Designing a nanobody against an S24 family peptidase from Lactobacillales

Target sequence: MIPYQVEEEQSLSAGRGEAYTDEVGKDVVYWDKDIKHDRAIVIRGNSMEPDYHYGQIALIKYQGCVDINGDVYAVDDIDRGLAYIKSVYVEDDYIRLVSLNDDIDFEGNRLFPDILLPRDENTRIIGKVVEAFTPIEKNF

Starting nanobody, numbered sequentially rather than by an antibody scheme: DVQLVESGGGLVQPGGSLRLSCAASESSFIKYAMAWYRQGPGEQRELVAVILRKDRTIYADSVKGRFTISRDNAKNMVYLLMSNLRPEDTAVYYCNRKGVEPWGQGTQVTVSS

Computed backbone of the complex, before any changes:
Amino acid sequence: MIPYQVEEEQSLSAGRGEAYTDEVGKDVVYWDKDIKHDRAIVIRGNSMEPDYHYGQIALIKYQGCVDINGDVYAVDDIDRGLAYIKSVYVEDDYIRLVSLNDDIDFEGNRLFPDILLPRDENTRIIGKVVEAFTPIEKNF
Amino acid sequence: DVQLVESGGGLVQPGGSLRLSCAASESSFIKYAMAWYRQGPGEQRELVAVILRKDRTIYADSVKGRFTISRDNAKNMVYLLMSNLRPEDTAVYYCNRKGVEPWGQGTQVTVSS
């Protein structure tokens, strides 16, 4: 069993950050595999279903650029102080964040519409999601 | 681990068509976002097309209107129909779930007179 120090997704928005990141807001979860990573983030939404489930752990390796459009990255929206884990496309004028959950509501509108961020210093690529897993839980 | 096997590549003249196939060893695997990528000689691998679980499709600008990604869940298959092929489409084509390693061997497409 390998321990992982996990954080909430919004802790990734260090673009505003004066926070001490060593131990604050971290919990420990366990998995059988030992995967190299820089950050481990708890997924708290459904926008990336079914590829990523609520409560899964996303492992991020630091990388300052999108090397393959459409791959999954952690992105810092510095202006809003929000971080996202999405499928990312670098376009001429924008960085497009695409939710892998393409569900629609009863009116035909996408439940998780694309997010367009400016292609400037206020949008920062934090890193690539290299793995996602469901933590091991005890059986009684 | 899931095995993905690409096939359907070959030599084709400009303006021609090919259909690439991607067979997954596990039926649950194609419920995810699936993608075709390509890598030309001396180039970095690039996204070609994506299909999401409710069949939203996203294409690279260079292939829009010429390529169609599709899925057949009953056969556990993902396809790439390539039409009006150009020499610039020459590459090894890979199928994968987005962001998942390792990559398969791919299938070679060569567009030449």

Every structure and binding effect described here is predicted by computation, not measured.

1. What follows from R to W at position 53 and R to L at position 56, both in the binder's CDR2? R53 rests against target P50 and forms a salt bridge with D103. R56 grips target D102 through its backbone and pairs with D114, near the like-charged R110. The substitutions are predicted to be strongly deleterious. No reliable pose emerges, perhaps because hydrophobic groups replace two positive charges facing acidic loops.

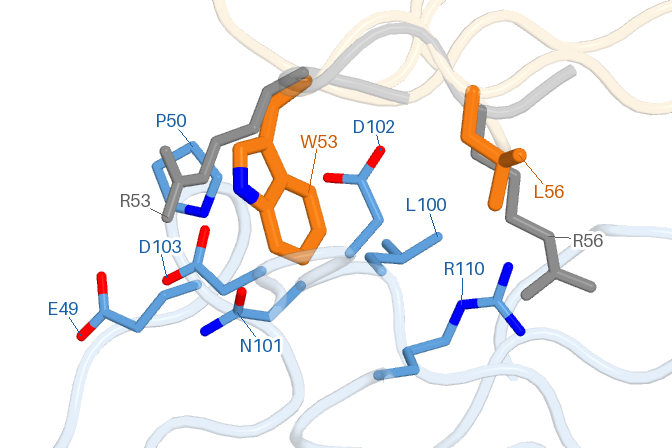
R to W at position 53 and R to L at position 56, overlaid on the earlier pose near P50, D102 and D103, with old side chains gray, new ones orange and target residues blue. The close-ups each come from a single predicted structure, whose polar contacts are dashed; some don't hold up in repeat predictions, and the text doesn't count them.

2. How does R to L at position 53 fare with K to Y at position 98? R53 pairs with target D103, while K98, in CDR3, touches target G70 and L100 and hydrogen-bonds to the G70 backbone. The design is predicted to be strongly deleterious. It cannot be placed with confidence, so lost polar contacts and a bulky ring at 98 are only possible causes.

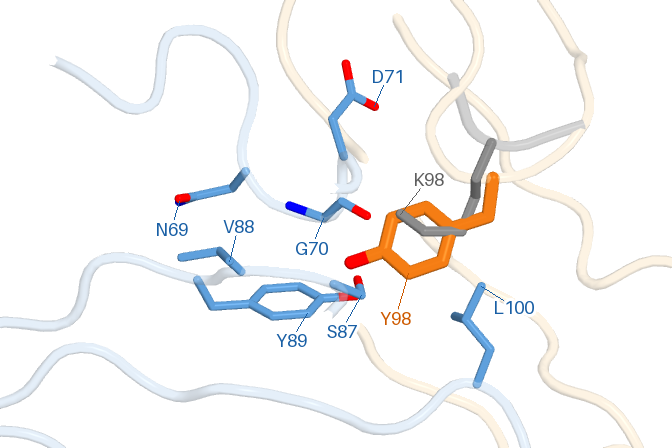
K to Y at position 98, overlaid on the earlier pose near target G70, D71 and L100.

3. What does D to G at position 55 do alone? This CDR2 aspartate hydrogen-bonds to target D102 through its backbone. The substitution is predicted to be beneficial, and the design becomes the incumbent. Glycine keeps the same bond, so the contacts do not explain the gain. It may relieve repulsion between aspartates or ease the loop's turn.

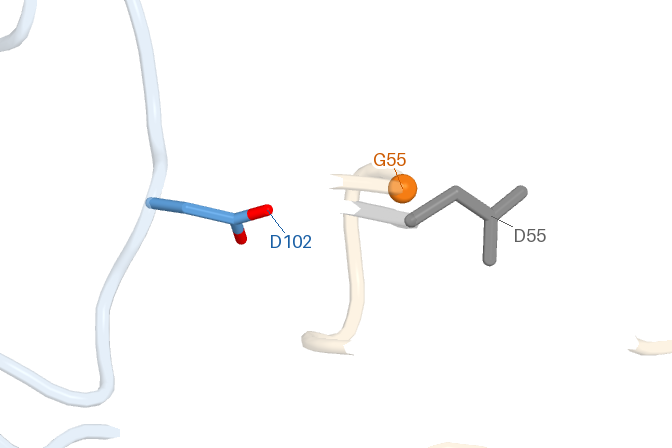
D to G at position 55, beside target D102.

4. What about Y to Q at position 32 with G to V at position 55? Y32, in CDR1, lies against target P50 and D51, and G55 bonds to target D102. The pair is predicted to be strongly deleterious. Q32 touches only D51. V55 keeps the backbone bond and binder Y37 gains one to target D71, but binder R56 stops packing against D102. A branched side chain may distort the turn, though either substitution could be responsible.

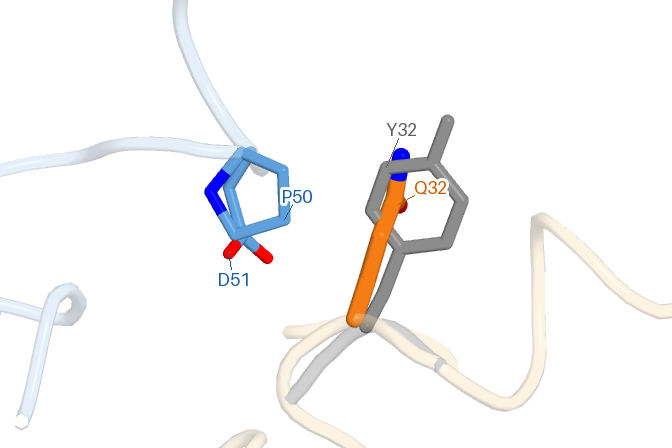
Y to Q at position 32, beside target P50 and D51.

5. What comes of A to S at position 33 and R to I at position 56? A33, in CDR1, only grazes target D51 and L100, whereas R56 engages target D102, R110 and D114. Together they are predicted to be strongly deleterious, leaving no dependable pose. Isoleucine cannot pair with D114, a plausible cause that cannot be separated from the serine's effect.

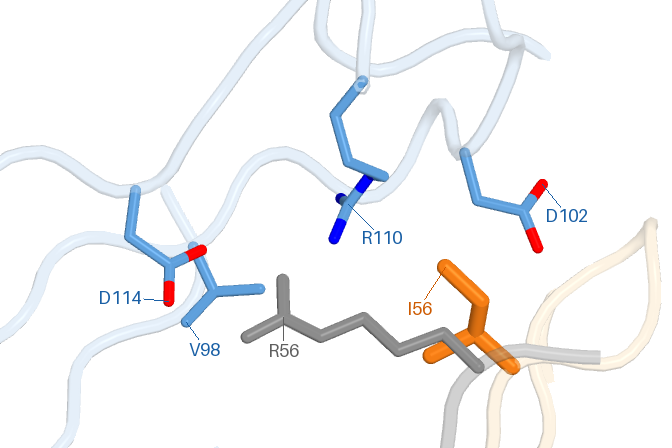
R to I at position 56, near target D102, R110 and D114.

6. What happens with V to K at position 50 and K to Q at position 98? V50, in CDR2, scarcely reaches target Y89, while K98 bonds to the target's G70 backbone and touches L100. This design is predicted to be beneficial and becomes the incumbent. K50 takes over the G70 bond and adds one to target S87, while Q98 stays against L100. Binder Y37 gains contacts with target I68 and D71, and binder R97 with the D51 backbone. The lysine seems better placed at 50, but the credit belongs to the pair.

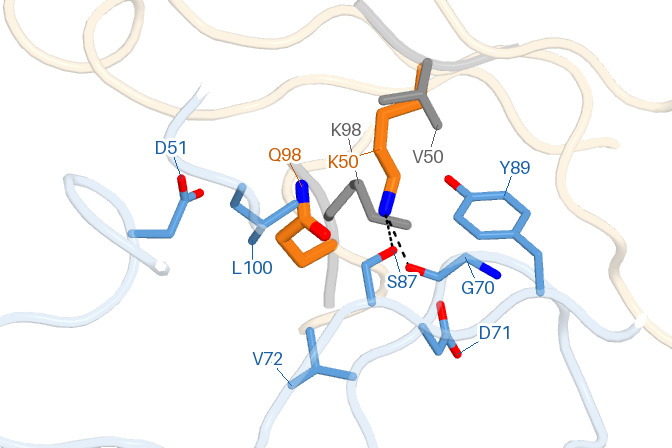
V to K at position 50 and K to Q at position 98, among target G70, S87 and L100.

7. How do A to K at position 33 and K to N at position 54 compare with the incumbent? A33 now makes a backbone hydrogen bond to target D51. K54, in CDR2, bonds to target D102 and forms a salt bridge with D103. The combination is predicted to be strongly deleterious. No trustworthy pose results; lysine may crowd position 33, and asparagine gives up the charge that pairs with D103.

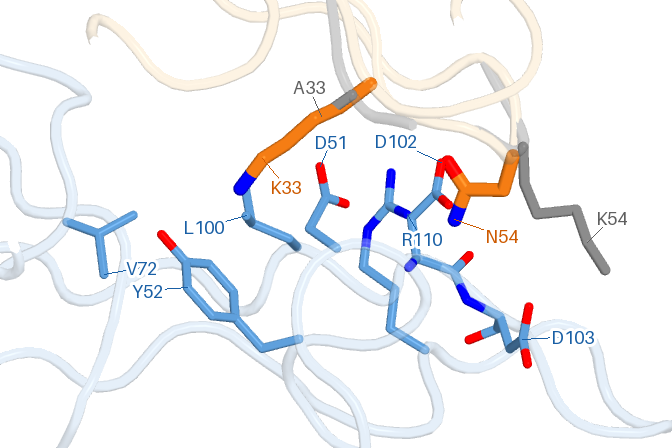
A to K at position 33 and K to N at position 54, overlaid on the earlier pose near target D51, D102 and D103.

8. What is the effect of K to R at position 54 with R to P at position 56? Both original residues bond to target D102 through their backbones, and they pair with D103 and D114 respectively. The effect is predicted to be strongly deleterious. R54 preserves the lysine's contacts, but P56 loses both the salt bridge and the backbone bond. Binder G55 also releases D102, and L52 leaves target L100. Proline, which lacks a backbone NH, is the likelier cause.

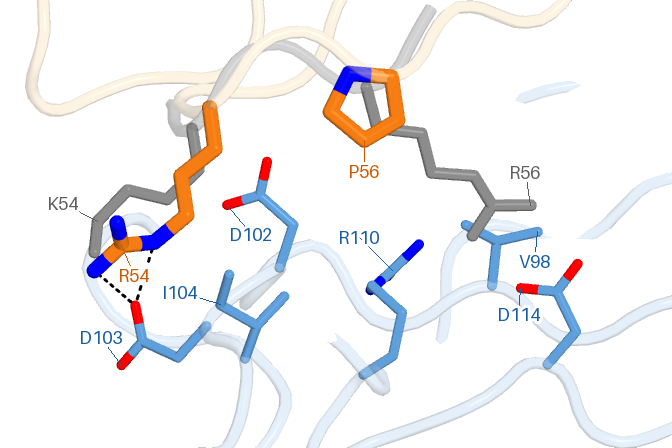
K to R at position 54 and R to P at position 56, near target D102, D103 and D114.

9. What follows from K to S at position 31 and K to V at position 50? K31, in CDR1, just brushes target P50, while K50 hydrogen-bonds to target G70 and S87. These substitutions are predicted to be strongly deleterious, and the pose is uncertain. Earlier designs tolerated V50 when K98 bonded to G70, so having neither lysine may be the problem, although S31 could contribute.

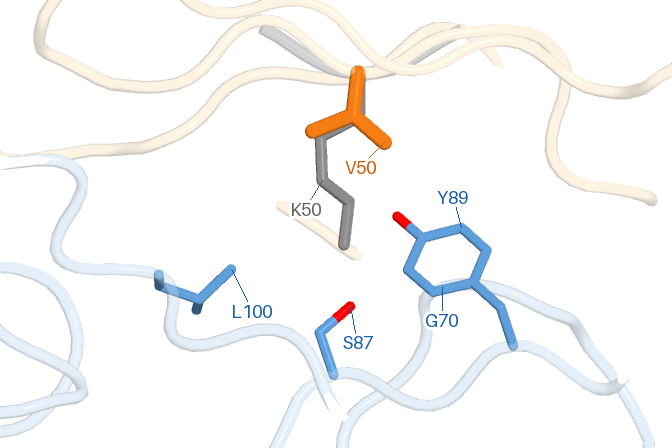
K to V at position 50, overlaid on the earlier pose near target G70, S87 and Y89.

10. How does Y to R at position 32 fare with R to T at position 53? Y32 rests on target P50 and D51, and R53 touches P50 and pairs with target D103. The pair is predicted to be beneficial, giving a new incumbent. R32 hydrogen-bonds to the backbones of P50 and D51, while T53 keeps the P50 contact and bonds to target D102. These bonds appear to outweigh the lost salt bridge and the lost bond from binder R97 to D51.

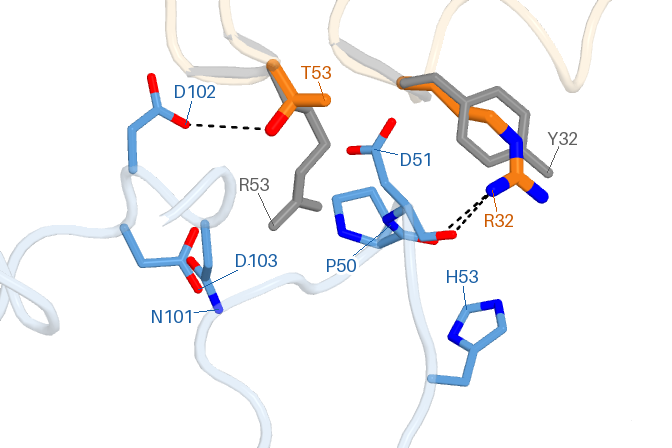
Y to R at position 32 and R to T at position 53, near target P50, D51 and D102.

11. What do R to S at position 56 and I to Y at position 58 bring? R56 contacts target D102, R110 and D114, and I58, also in CDR2, leans on target Y89. The design is predicted to be deleterious. S56 adds a hydrogen bond to D102, and Y58 reaches target V98 and bonds to R110 and D114. However, binder L47 moves from target N69 and Y89 to G70. The added bonds may not repay this shift and the missing D114 salt bridge.

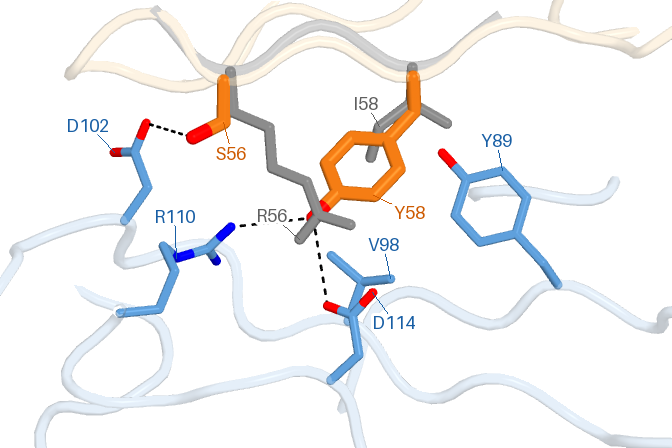
R to S at position 56 and I to Y at position 58, near target Y89, D102, R110 and D114.

12. What about L to A at position 52 with G to P at position 99? L52, in CDR2, packs against target L100 and D102, while G99, in CDR3, lightly touches target D71 and K128. The outcome is predicted to be strongly deleterious. A52 merely grazes target D51, P99 meets target Y52 and V129 to E131, and binder L47 leaves target N69 and Y89. The binder appears to shift, perhaps from losing a hydrophobic anchor or stiffening CDR3.

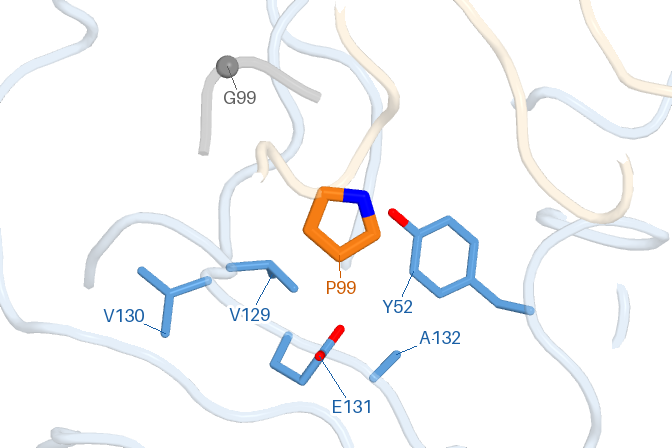
G to P at position 99, with the old binder overlaid on the new pose near target Y52, V129, V130 and E131.

13. What does L to K at position 52 do alone? The leucine sits against target L100 and D102. This substitution is predicted to be strongly deleterious. K52 forms a salt bridge with D102 and bonds to the target's S99 backbone, but it leaves L100 and approaches the positive R110. Binder K54 also loses its hold on D102. Nonpolar packing seems to matter more here than another charge pair.

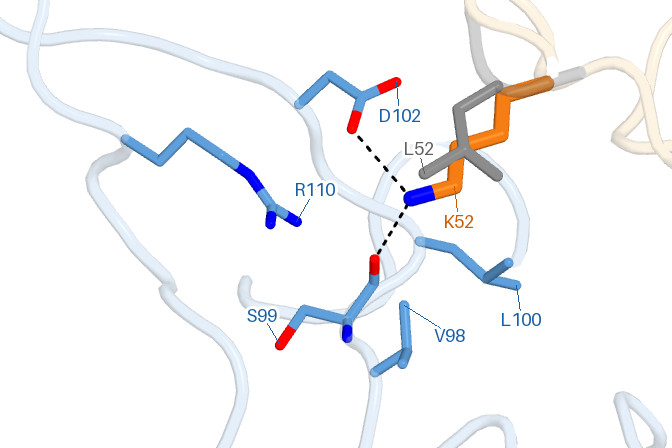
L to K at position 52, among target S99, L100, D102 and R110.

14. How does R to S at position 56 fare with G to N at position 99? R56 pairs with target D114, and G99 hardly contacts target D71 and K128. The combination is predicted to be deleterious. S56 again bonds to target D102 but gives up D114. N99 bonds to D71, while binder Y37 loses target D71 and I68, and Q98 leaves target V72. The asparagine may simply displace existing contacts, though its share is not isolated.

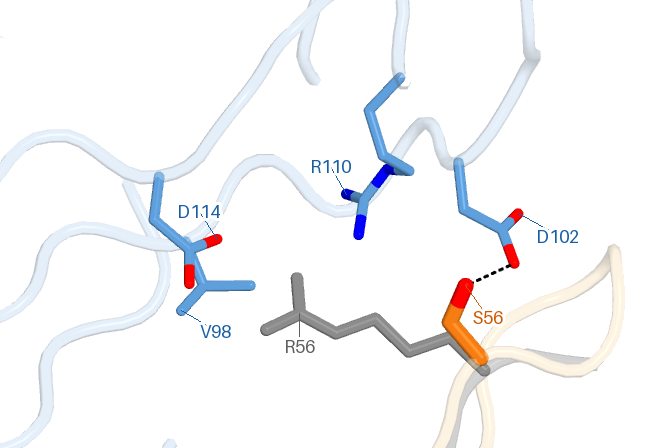
R to S at position 56, near target D102, R110 and D114.

15. What comes of K to A at position 54 with I to Y at position 58? K54 bonds to target D102 and pairs with D103, while I58 touches target Y89. This design is predicted to be strongly deleterious. A54 retains the D102 contacts but loses the salt bridge, and Y58 adds packing against target V98. The missing charge is a plausible cause, but the tyrosine cannot be cleared.

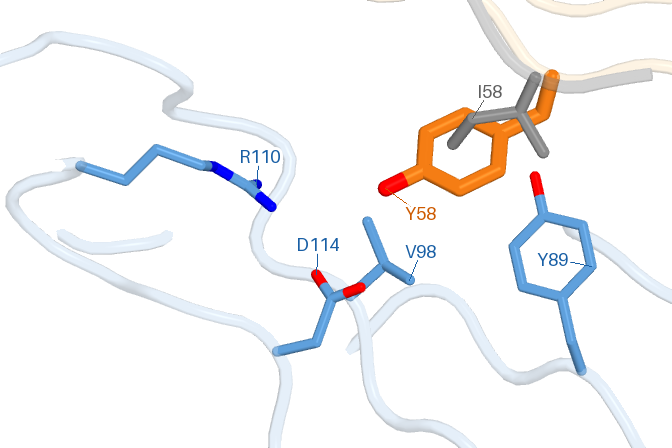
I to Y at position 58, near target Y89 and V98.

The best design overall is design 10, which carries R32, K50, T53, G55 and Q98. It is predicted to bind far better than the starting nanobody, with a confidently modelled interface.

Its sequence is: DVQLVESGGGLVQPGGSLRLSCAASESSFIKRAMAWYRQGPGEQRELVAKILTKGRTIYADSVKGRFTISRDNAKNMVYLLMSNLRPEDTAVYYCNRQGVEPWGQGTQVTVSS

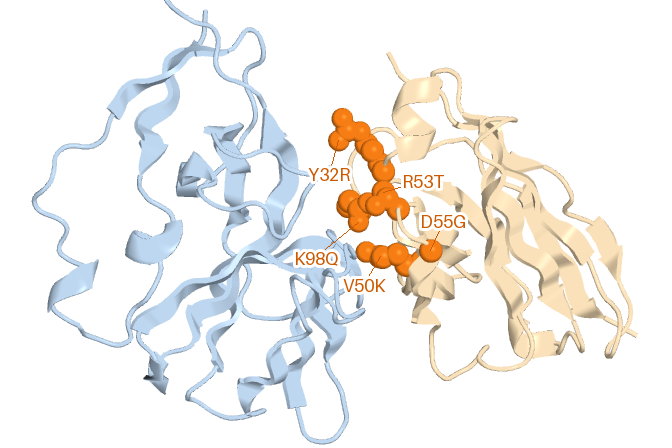
The final complex, with the target pale blue, the binder pale orange and side chains that differ from the start as orange spheres.

The predictions favor a CDR2 that wraps target D102 with backbone hydrogen bonds from positions 54 to 56, with glycine at 55. They favor positive side chains at 54 and 56 for target D103 and D114, leucine at 52 against target L100, and a small polar threonine at 53.

Elsewhere, they favor long hydrogen-bond donors: binder R32 for the target's P50 and D51 backbone, and K50 for target G70 and S87. Binder Q98 rests on target V72 and L100, binder L47 and I58 cover target Y89, and framework Y37 and Q44 bond to target D71 and D67.

The predictions disfavor lysine at 52. Less certainly, because these substitutions came in pairs, they disfavor removing the charge at 50, 54 or 56, large hydrophobic groups at 53, tyrosine at 58, and enlarging A33, G55 or G99. New contacts seldom appear to help when they displace those already in place.